# Substitutions in a minibinder against a PRC-barrel domain containing protein

The target was a PRC-barrel domain containing protein.

Target sequence: MAHTQPPIRYAPAVGELVWDRAGKRVGEVMDDQWSRYQLRLPGGGIEWHAAPADIRPATRAEVLAARVAAANAESRRRDGHR

Starting binder sequence: SRIEELQKRFAEIREKASESKRKFVDRALEFLERLKKIKRPSFIKNQILDSLEELLENIDAPDEELERGAGIIERMVNQLEAQ

Predicted starting complex, target first:
Amino acid sequence: MAHTQPPIRYAPAVGELVWDRAGKRVGEVMDDQWSRYQLRLPGGGIEWHAAPADIRPATRAEVLAARVAAANAESRRRDGHR
Amino acid sequence: SRIEELQKRFAEIREKASESKRKFVDRALEFLERLKKIKRPSFIKNQILDSLEELLENIDAPDEELERGAGIIERMVNQLEAQ
């Protein structure tokens, strides 16, 4: 067994939160098609795609920040209708 | 322009496509016309064009796969138009 590290290949499941190096943001995996991952901002909003080479697991700090940002954006949408 | 290049490529494929594949080509052409109306530069517009290119390159895929791809594209176009 040559591997003492996590697997080289990273293949997140739908619903997993990832960091997109190219977009510099956390995304939730919505789908994978044609060798790309379809990502969406946590809490809804824009979707974009990322190459597998550009994503990694989001850190706990990144996940927390993304969830706070999603909660703030939701509050803004409700308040902005005033 | 990338939009015009893709329009030409989809039109060329349309001439040879089966009836079932032509519906996907026609949807893609409609998406391209909608994108033309959005003048502002956008990272998302480029992403939509990437996905349209993948649809073009995979036009012979099973219809279920094409529907999945077209659905993603439609959501992204709707999202861009709503901004």
């Amino acid at each position: 067994m040559a591997h003492t590290q996590p697997p080289i290949r990273y293949a997140p499941a739908v619903g997993e939160l990832v960091w997109d190096r190219a977009g510099k943001r956390v995304g939730e995996v919505m789908d994978d098609q044609w060798s790309r991952y379809q990502l969406r901002l946590p809490g809804g909003g824009i979707e974009w795609h990322a190459a597998p080479a550009d994503i990694r697991p989001a850190t706990r700090a990144e996940v927390l920040a993304a969830r706070v940002a999603a909660a703030n954006a939701e509050s803004r949408r409700r308040d902005g209708h005033r | 322009s990338r939009i015009e290049e893709l329009q030409k490529r989809f039109a060329e494929i349309r001439e040879k496509a089966s009836e079932s594949k032509r519906k996907f080509v026609d949807r893609a052409l409609e998406f391209l016309e909608r994108l033309k109306k959005i003048k502002r530069p956008s990272f998302i517009k480029n992403q939509i064009l990437d996905s349209l290119e993948e649809l073009l390159e995979n036009i012979d895929a099973p219809d279920e796969e094409l529907e999945r791809g077209a659905g993603i594209i439609e959501r992204m176009v709707n999202q861009l138009e709503a901004q």

All structures and binding effects described here were computed rather than measured and, however plausible, remain predictions.

## Variant 1: E30A/F43R/I72F

In the starting binder, Glu30 in helix 2 had no stable target contact, Phe43 in helix 3 rested on target Trp48, and Ile72 in helix 4 lay against target Gln38. Modeling suggested that, upon E30A/F43R/I72F, the binder gained affinity, and this variant became the running best.

Neither Ala30 nor Arg43 engaged the target steadily, whereas Phe72 reached target Gln38, Trp48 and His49. Binder Leu66 also settled against target Trp34, although binder Gln47, Arg68 and Met76 lost some contact. The phenyl ring may have covered the target's aromatic residues better than isoleucine, but its contribution was not isolated.

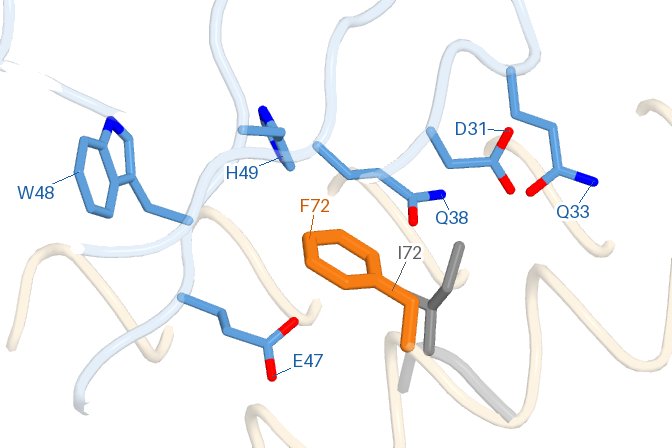
I72F is shown with target Gln38, Trp48, His49 and their neighbors, with the old side chain gray, the new one orange and target residues blue. These views use one predicted model apiece and draw its polar contacts as dashes; some don't hold up in repeat predictions, and the text doesn't count them.

## Variant 2: Q47D

Binder Gln47, in helix 3, lay against target His49, hydrogen-bonding to it through its own backbone and, through its side chain, to the histidine's backbone. Given Q47D, the binder was predicted to bind far worse than the running best.

Asp47 only grazed target Trp48 and His49, and the hydrogen bonds disappeared. Aspartate is shorter than glutamine and has no side-chain donor, so it probably could not pair with the target strand in the same way.

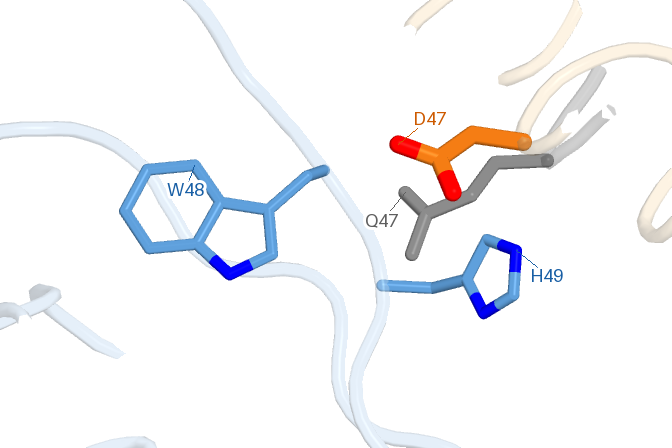
Q47D is shown beside target Trp48 and His49.

## Variant 3: N58A/L66F

Binder Asn58 in helix 3 and Leu66 in helix 4 both touched Trp34, in a target loop. Were the binder to take on N58A/L66F, the predicted result would be a large loss of binding.

No reliable binding arrangement emerged. Shrinking one neighbor of the indole ring while enlarging another may have spoiled the fit, although neither substitution was tested alone.

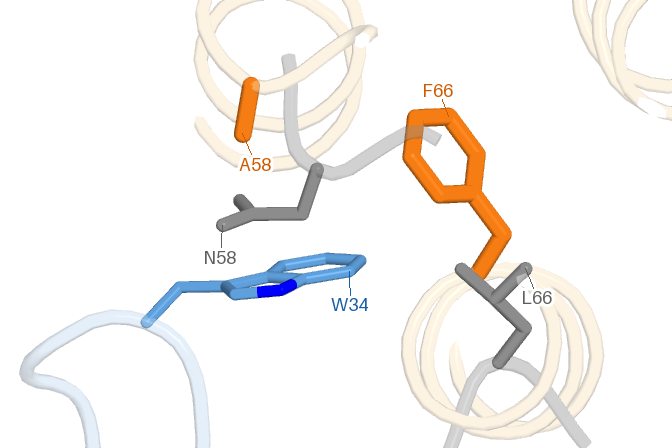
L66F and N58A are shown around target Trp34.

## Variant 4: I44V/Q47E/L66Y

Binder Ile44, in helix 3, brushed target Glu47, while binder Gln47 hydrogen-bonded to target His49 and binder Leu66 contacted target Trp34. Modeling suggested that I44V/Q47E/L66Y cost the binder much of its affinity.

The variant could not be placed with confidence. Glutamate retains glutamine's length but replaces its amide with a charged group unable to donate a hydrogen bond. That loss, the bulk of Tyr66, or both could have been responsible.

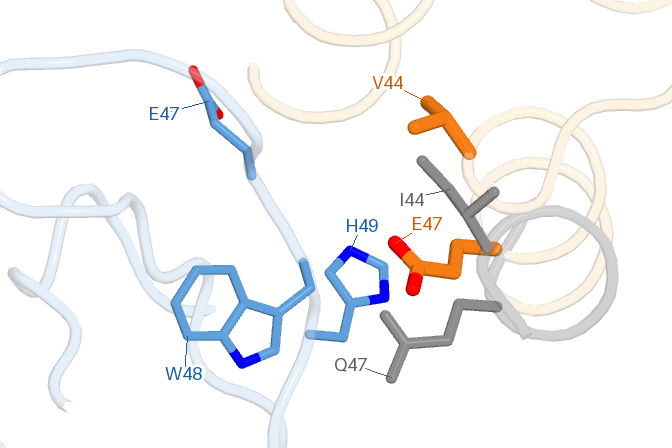
Q47E and I44V are shown with target Glu47, Trp48 and His49.

## Variant 5: L66S/R75F

In helix 4, binder Leu66 leaned on target Trp34, and binder Arg75 lay along target Glu47 and formed a salt bridge with it. With L66S/R75F, the binder was expected to bind much more weakly.

Its position on the target was unresolved. Serine offers little nonpolar surface to a tryptophan, and phenylalanine cannot balance a carboxylate, so either substitution could have removed a useful interaction.

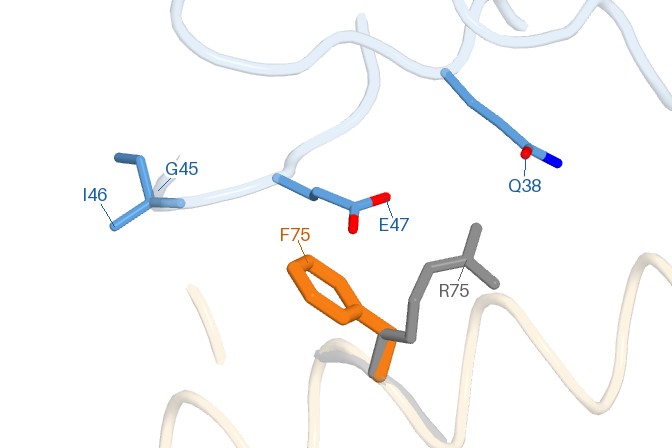
R75F, overlaid on the earlier design's pose, is shown with target Gln38, Gly45, Ile46 and Glu47.

## Variant 6: R68Y/M76Y

Binder Arg68, in helix 4, formed a salt bridge with target Asp31, while Met76 in the same helix made marginal contact with target Glu47 and Trp48. Were the binder to carry R68Y/M76Y, a steep fall in affinity would be expected.

No dependable complex was obtained. Tyr68 lacked the charge to pair with the aspartate, and a rigid ring at position 76 may have been hard to accommodate; the effects could not be separated.

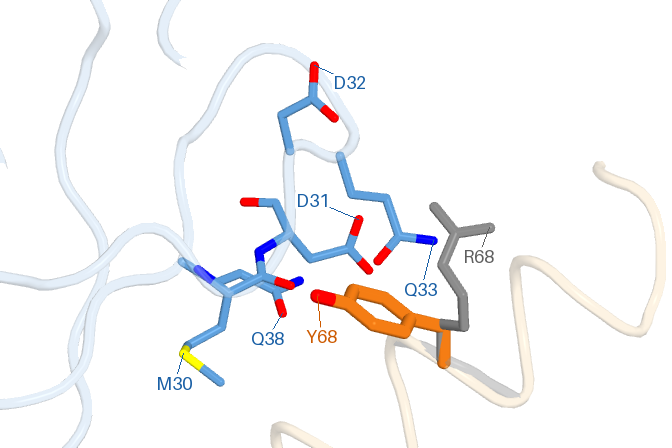
R68Y, overlaid on the earlier design's pose, is shown near target Asp31, Asp32 and Gln33.

## Variant 7: R75Y

This substitution changed only binder Arg75, the salt-bridge partner of target Glu47. Modeling indicated that, upon R75Y, affinity dropped sharply.

The binding mode was again uncertain. Tyrosine can donate a hydrogen bond but carries no positive charge. Together with the earlier variant containing Phe75, this suggested that the target's glutamate favored a flexible cation over an aromatic ring.

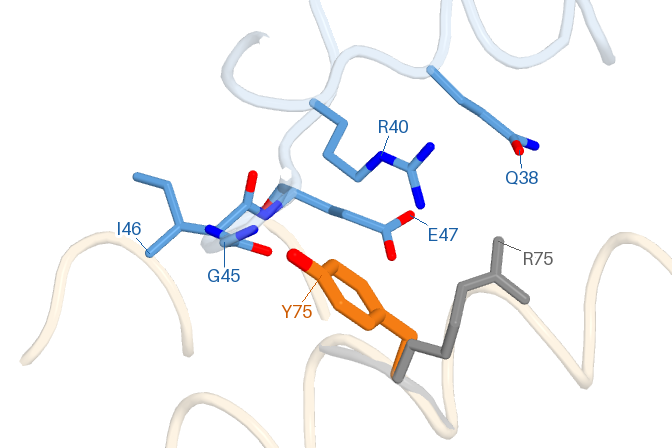
R75Y, overlaid on the earlier design's pose, is shown with target Glu47 and nearby Gln38, Arg40, Gly45 and Ile46.

## Variant 8: L55R/N58V/F72I

Binder Leu55 and Asn58, both in helix 3, flanked target Trp34, and binder Phe72 covered target Gln38, Trp48 and His49. If given L55R/N58V/F72I, the binder would be expected to bind far less well.

No convincing placement was found. Isoleucine at position 72 had supported a complex in the starting design, so the reversion seemed an incomplete explanation. A charge at position 55 or a branched side chain at 58 may also have disturbed the surroundings of Trp34.

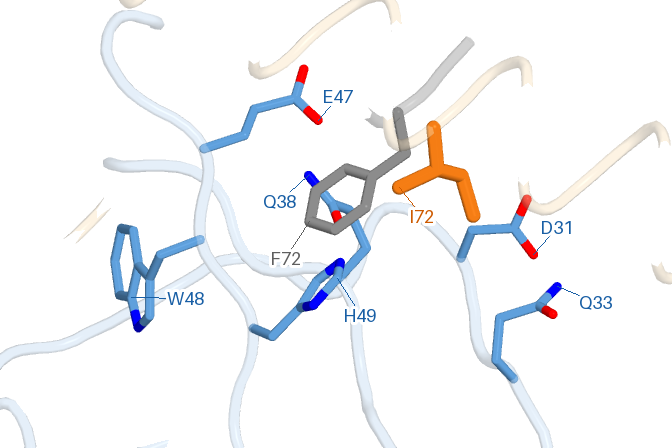
F72I is shown with target Gln38, Trp48, His49 and their neighbors.

## Variant 9: N58Q/L66A/R68N

Binder Asn58 and Leu66 bordered target Trp34, and binder Arg68 paired with target Asp31. Were N58Q/L66A/R68N introduced, the computed result would be greatly weakened binding.

The modeled orientation was too uncertain to assign contacts. Alanine would provide less cover for the tryptophan, and the short, neutral Asn68 could not form a salt bridge. Any effect of lengthening residue 58 was obscured by these changes.

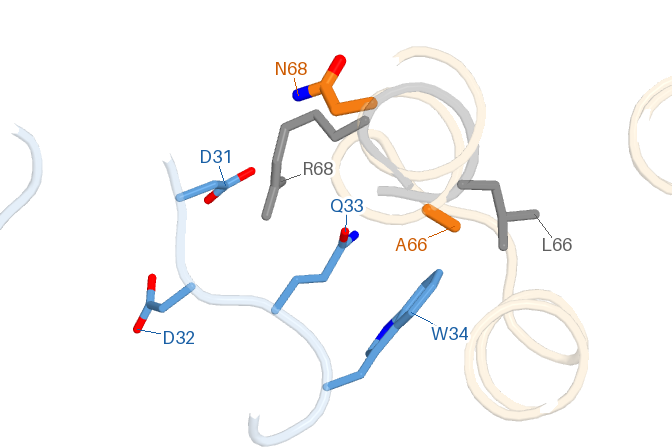
R68N and L66A, overlaid on the earlier design's pose, are shown with target Asp31, Asp32, Gln33 and Trp34.

## Variant 10: Q79K

Binder Gln79, near the end of helix 4, touched target Ile46 and Glu47 and hydrogen-bonded to the backbone of Glu47. Modeling suggested that, upon Q79K, the binder lost a great deal of affinity.

The lysine variant had no well-defined bound position, despite adding a positive charge near an acidic residue. This site probably depended more on an amide fitting the target backbone than on charge attraction.

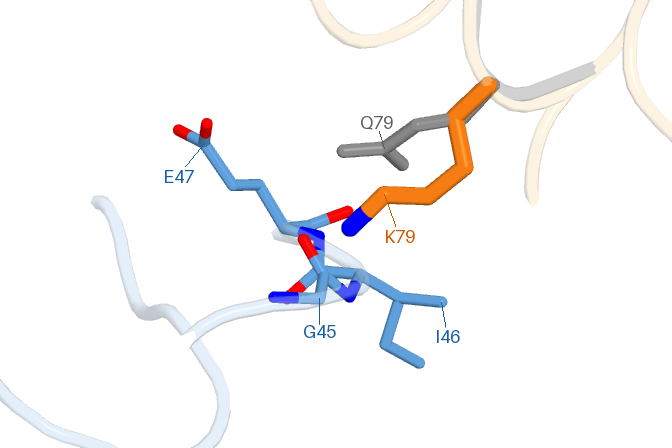
Q79K, overlaid on the earlier design's pose, is shown with target Gly45, Ile46 and Glu47.

## Variant 11: F72W/Q79E

Binder Phe72 sat against target Gln38, Trp48 and His49, while binder Gln79 bonded to the backbone of target Glu47. With F72W/Q79E, the binder was predicted to bind much worse.

No trustworthy arrangement resulted. Tryptophan may have been too large for the space occupied by phenylalanine, and Glu79 both lacked the amide donor and brought a negative charge toward the target's glutamate. Either could have sufficed.

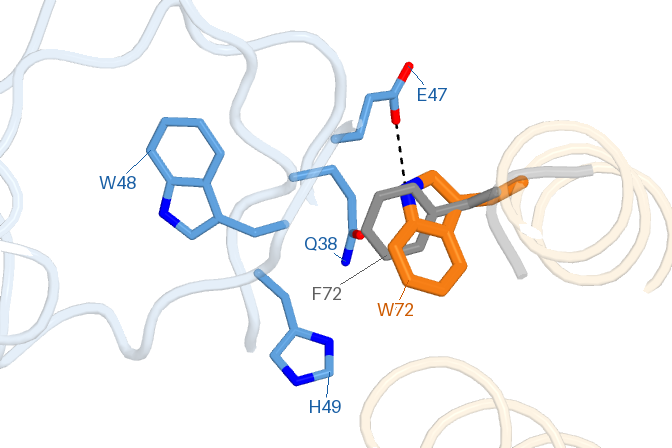
F72W is shown with target Gln38, Glu47, Trp48 and His49.

## Variant 12: D50E

Binder Asp50, in helix 3, lay just within reach of target Arg36 and His49. Were the binder to take on D50E, the predicted result would be improved binding, and this variant became the running best.

Glu50 formed a salt bridge with target Arg36 and rested against His49. The charge was unchanged, so the extra methylene group probably helped by carrying the carboxylate close enough to the arginine.

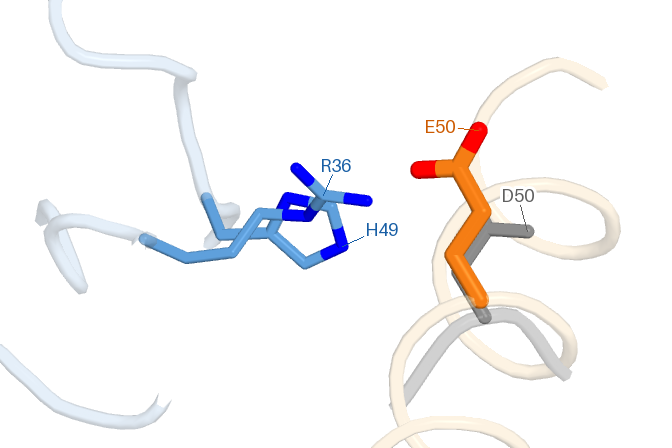
D50E is shown with target Arg36 and His49.

## Variant 13: Q47T

In the new running best, binder Gln47 retained its hydrogen bonds with target His49. Modeling suggested that Q47T severely reduced affinity.

The threonine variant could not be positioned reliably. Its hydroxyl can donate a hydrogen bond, but on such a short, branched side chain it probably fell short of the target backbone. Alongside the aspartate and glutamate variants, this pointed to a need for both reach and an amide.

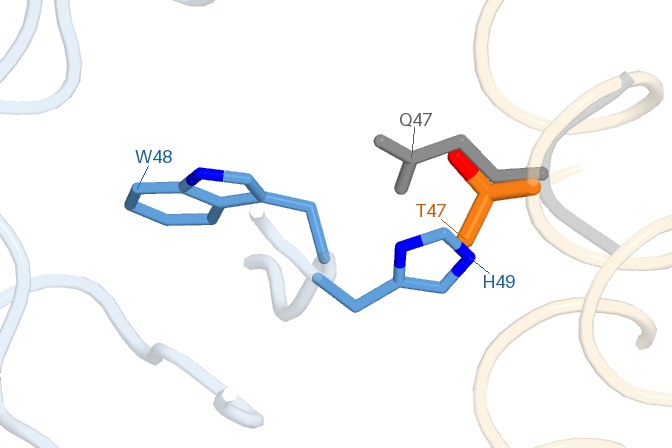
Q47T, overlaid on the earlier design's pose, is shown with target Trp48 and His49.

## Variant 14: Q47Y/E50A/Q79S

Binder Gln47 and Gln79 bonded to the target backbone at His49 and Glu47, respectively, and binder Glu50 paired with target Arg36. Given Q47Y/E50A/Q79S, the binder was predicted to bind far more weakly.

Tyr47 lay against target Trp48 without the former hydrogen bonds, Ala50 had no persistent contact, and Ser79 only skimmed target Gly45. Binder Glu65 also lost its close fit against target Gln33. The new aromatic contact apparently could not make up for the combined polar losses.

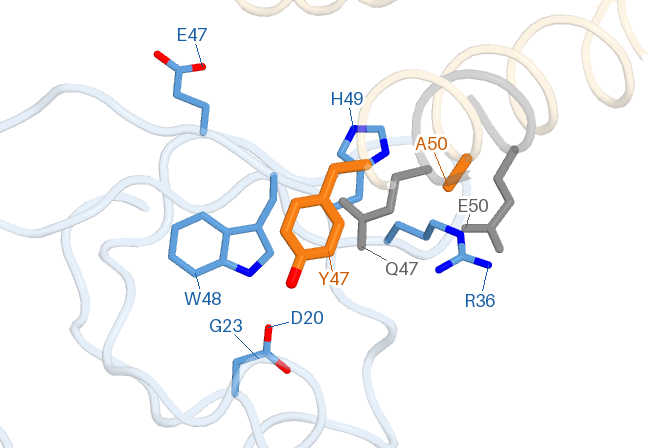
Q47Y and E50A are shown with target Arg36, Trp48, His49 and nearby residues.

## Variant 15: E65A

Binder Glu65, in helix 4, lay against target Gln33 and Trp34, hydrogen-bonding to Gln33 through its backbone and to Trp34 through its side chain. Were the binder to adopt E65A, a loss of binding would be expected.

Ala65 kept only the backbone bond. Binder Gly69 lost its own backbone bond to target Gln33, and binder Arg43 approached the like-charged target Arg25. Binder Arg68 gained a hydrogen bond and closer contact with Gln33, which apparently did not offset these changes. The glutamate probably helped secure the tryptophan's indole ring.

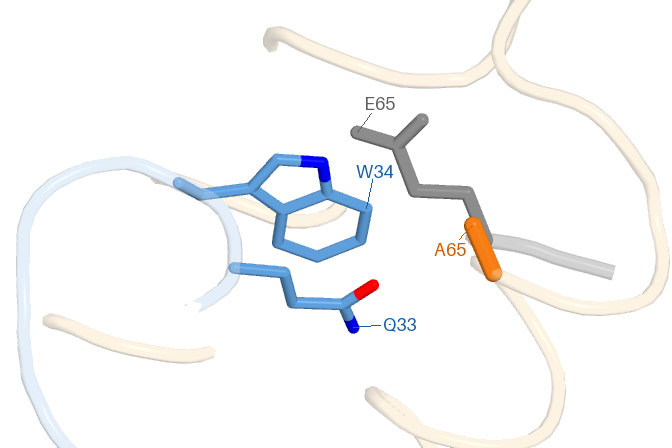
E65A is shown with target Gln33 and Trp34.

## Variant 16: E54D/N58L/R68Q

Binder Glu54 and Asn58, a turn apart in helix 3, contacted target Trp34, and binder Arg68 paired with target Asp31. Modeling suggested that, upon E54D/N58L/R68Q, the binder lost much of its affinity.

No credible bound arrangement emerged. Neutral Gln68 could not preserve the salt bridge, and Leu58 may have fitted poorly beside the tryptophan. The effect of shortening residue 54 could not be read from this combination.

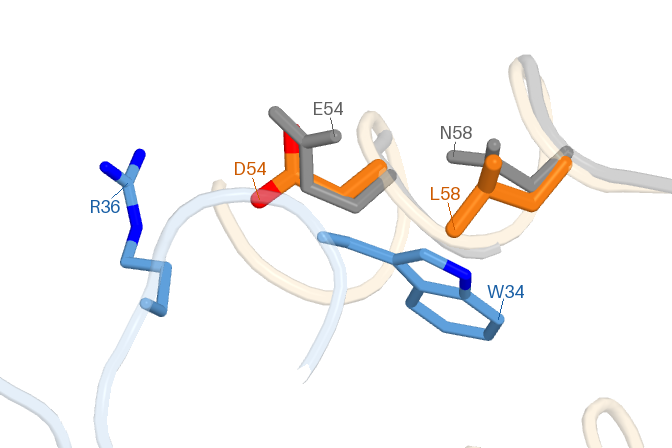
E54D and N58L, overlaid on the earlier design's pose, are shown with target Trp34 and Arg36.

## Variant 17: E19G/E54D

Binder Glu19 lay in a loop without lasting target contact, while binder Glu54 rested on target Trp34. With E19G/E54D, the binder was predicted to bind better, and this variant became the running best.

Asp54 kept the Trp34 contact and also lay against target Arg36, forming a salt bridge. Binder Arg68 gained contact with target Gln33, while binder Ser51 lost a hydrogen bond to target His49. The shorter acid may have been better aligned with the arginine, although an indirect effect of Gly19, which stayed clear of the target, could not be excluded. The preceding variant's loss therefore more likely involved N58L or R68Q.

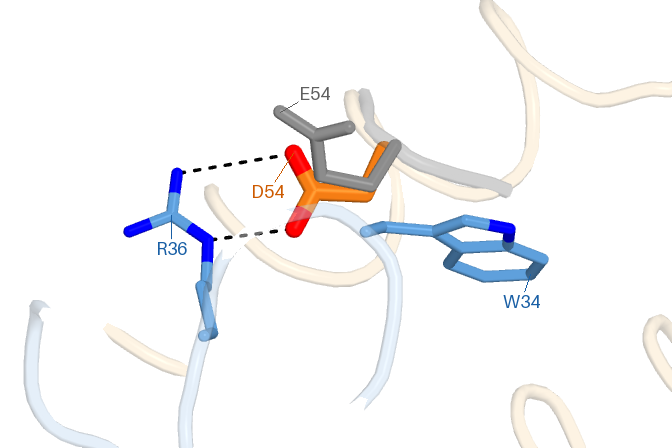
E54D is shown with target Trp34 and Arg36.

## Final design and target preferences

The best design overall was variant 17, which carried E19G/E30A/F43R/D50E/E54D/I72F. It had a confidently modeled interface and was predicted to bind far better than the starting design.

Final binder sequence: SRIEELQKRFAEIREKASGSKRKFVDRALAFLERLKKIKRPSRIKNQILESLEDLLENIDAPDEELERGAGFIERMVNQLEAQ

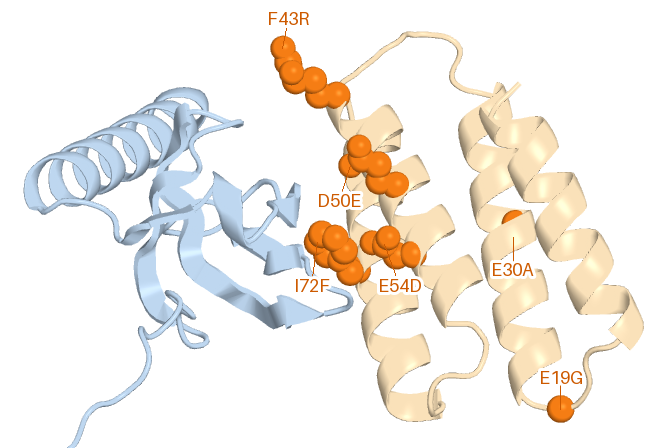
The final complex is shown with the target pale blue, the binder pale orange and side chains differing from the start as orange spheres.

The predictions favored an interface carried by binder helices 3 and 4. Single substitutions gave the clearest support for glutamines at binder positions 47 and 79, bonding to the target backbone at His49 and Glu47; Arg75 opposite target Glu47; Glu50 reaching target Arg36; and Glu65 bonding to target Trp34.

Combined substitutions gave less direct support for binder Asp54 beside target Arg36, Arg68 opposite target Asp31, and Phe72 over target Gln38, Trp48 and His49. They also favored retaining binder Leu55, Asn58 and Leu66 around target Trp34.

The changes to avoid, by these predictions, were replacing either glutamine with a charged or shorter side chain, exchanging the salt-bridging arginines for neutral residues, trimming Glu65, and probably reshaping the cradle around Trp34. Overall, the modeled target preferred amides along its strand backbone, opposite charges at a suitable reach, and closely fitted side chains against its aromatic rings.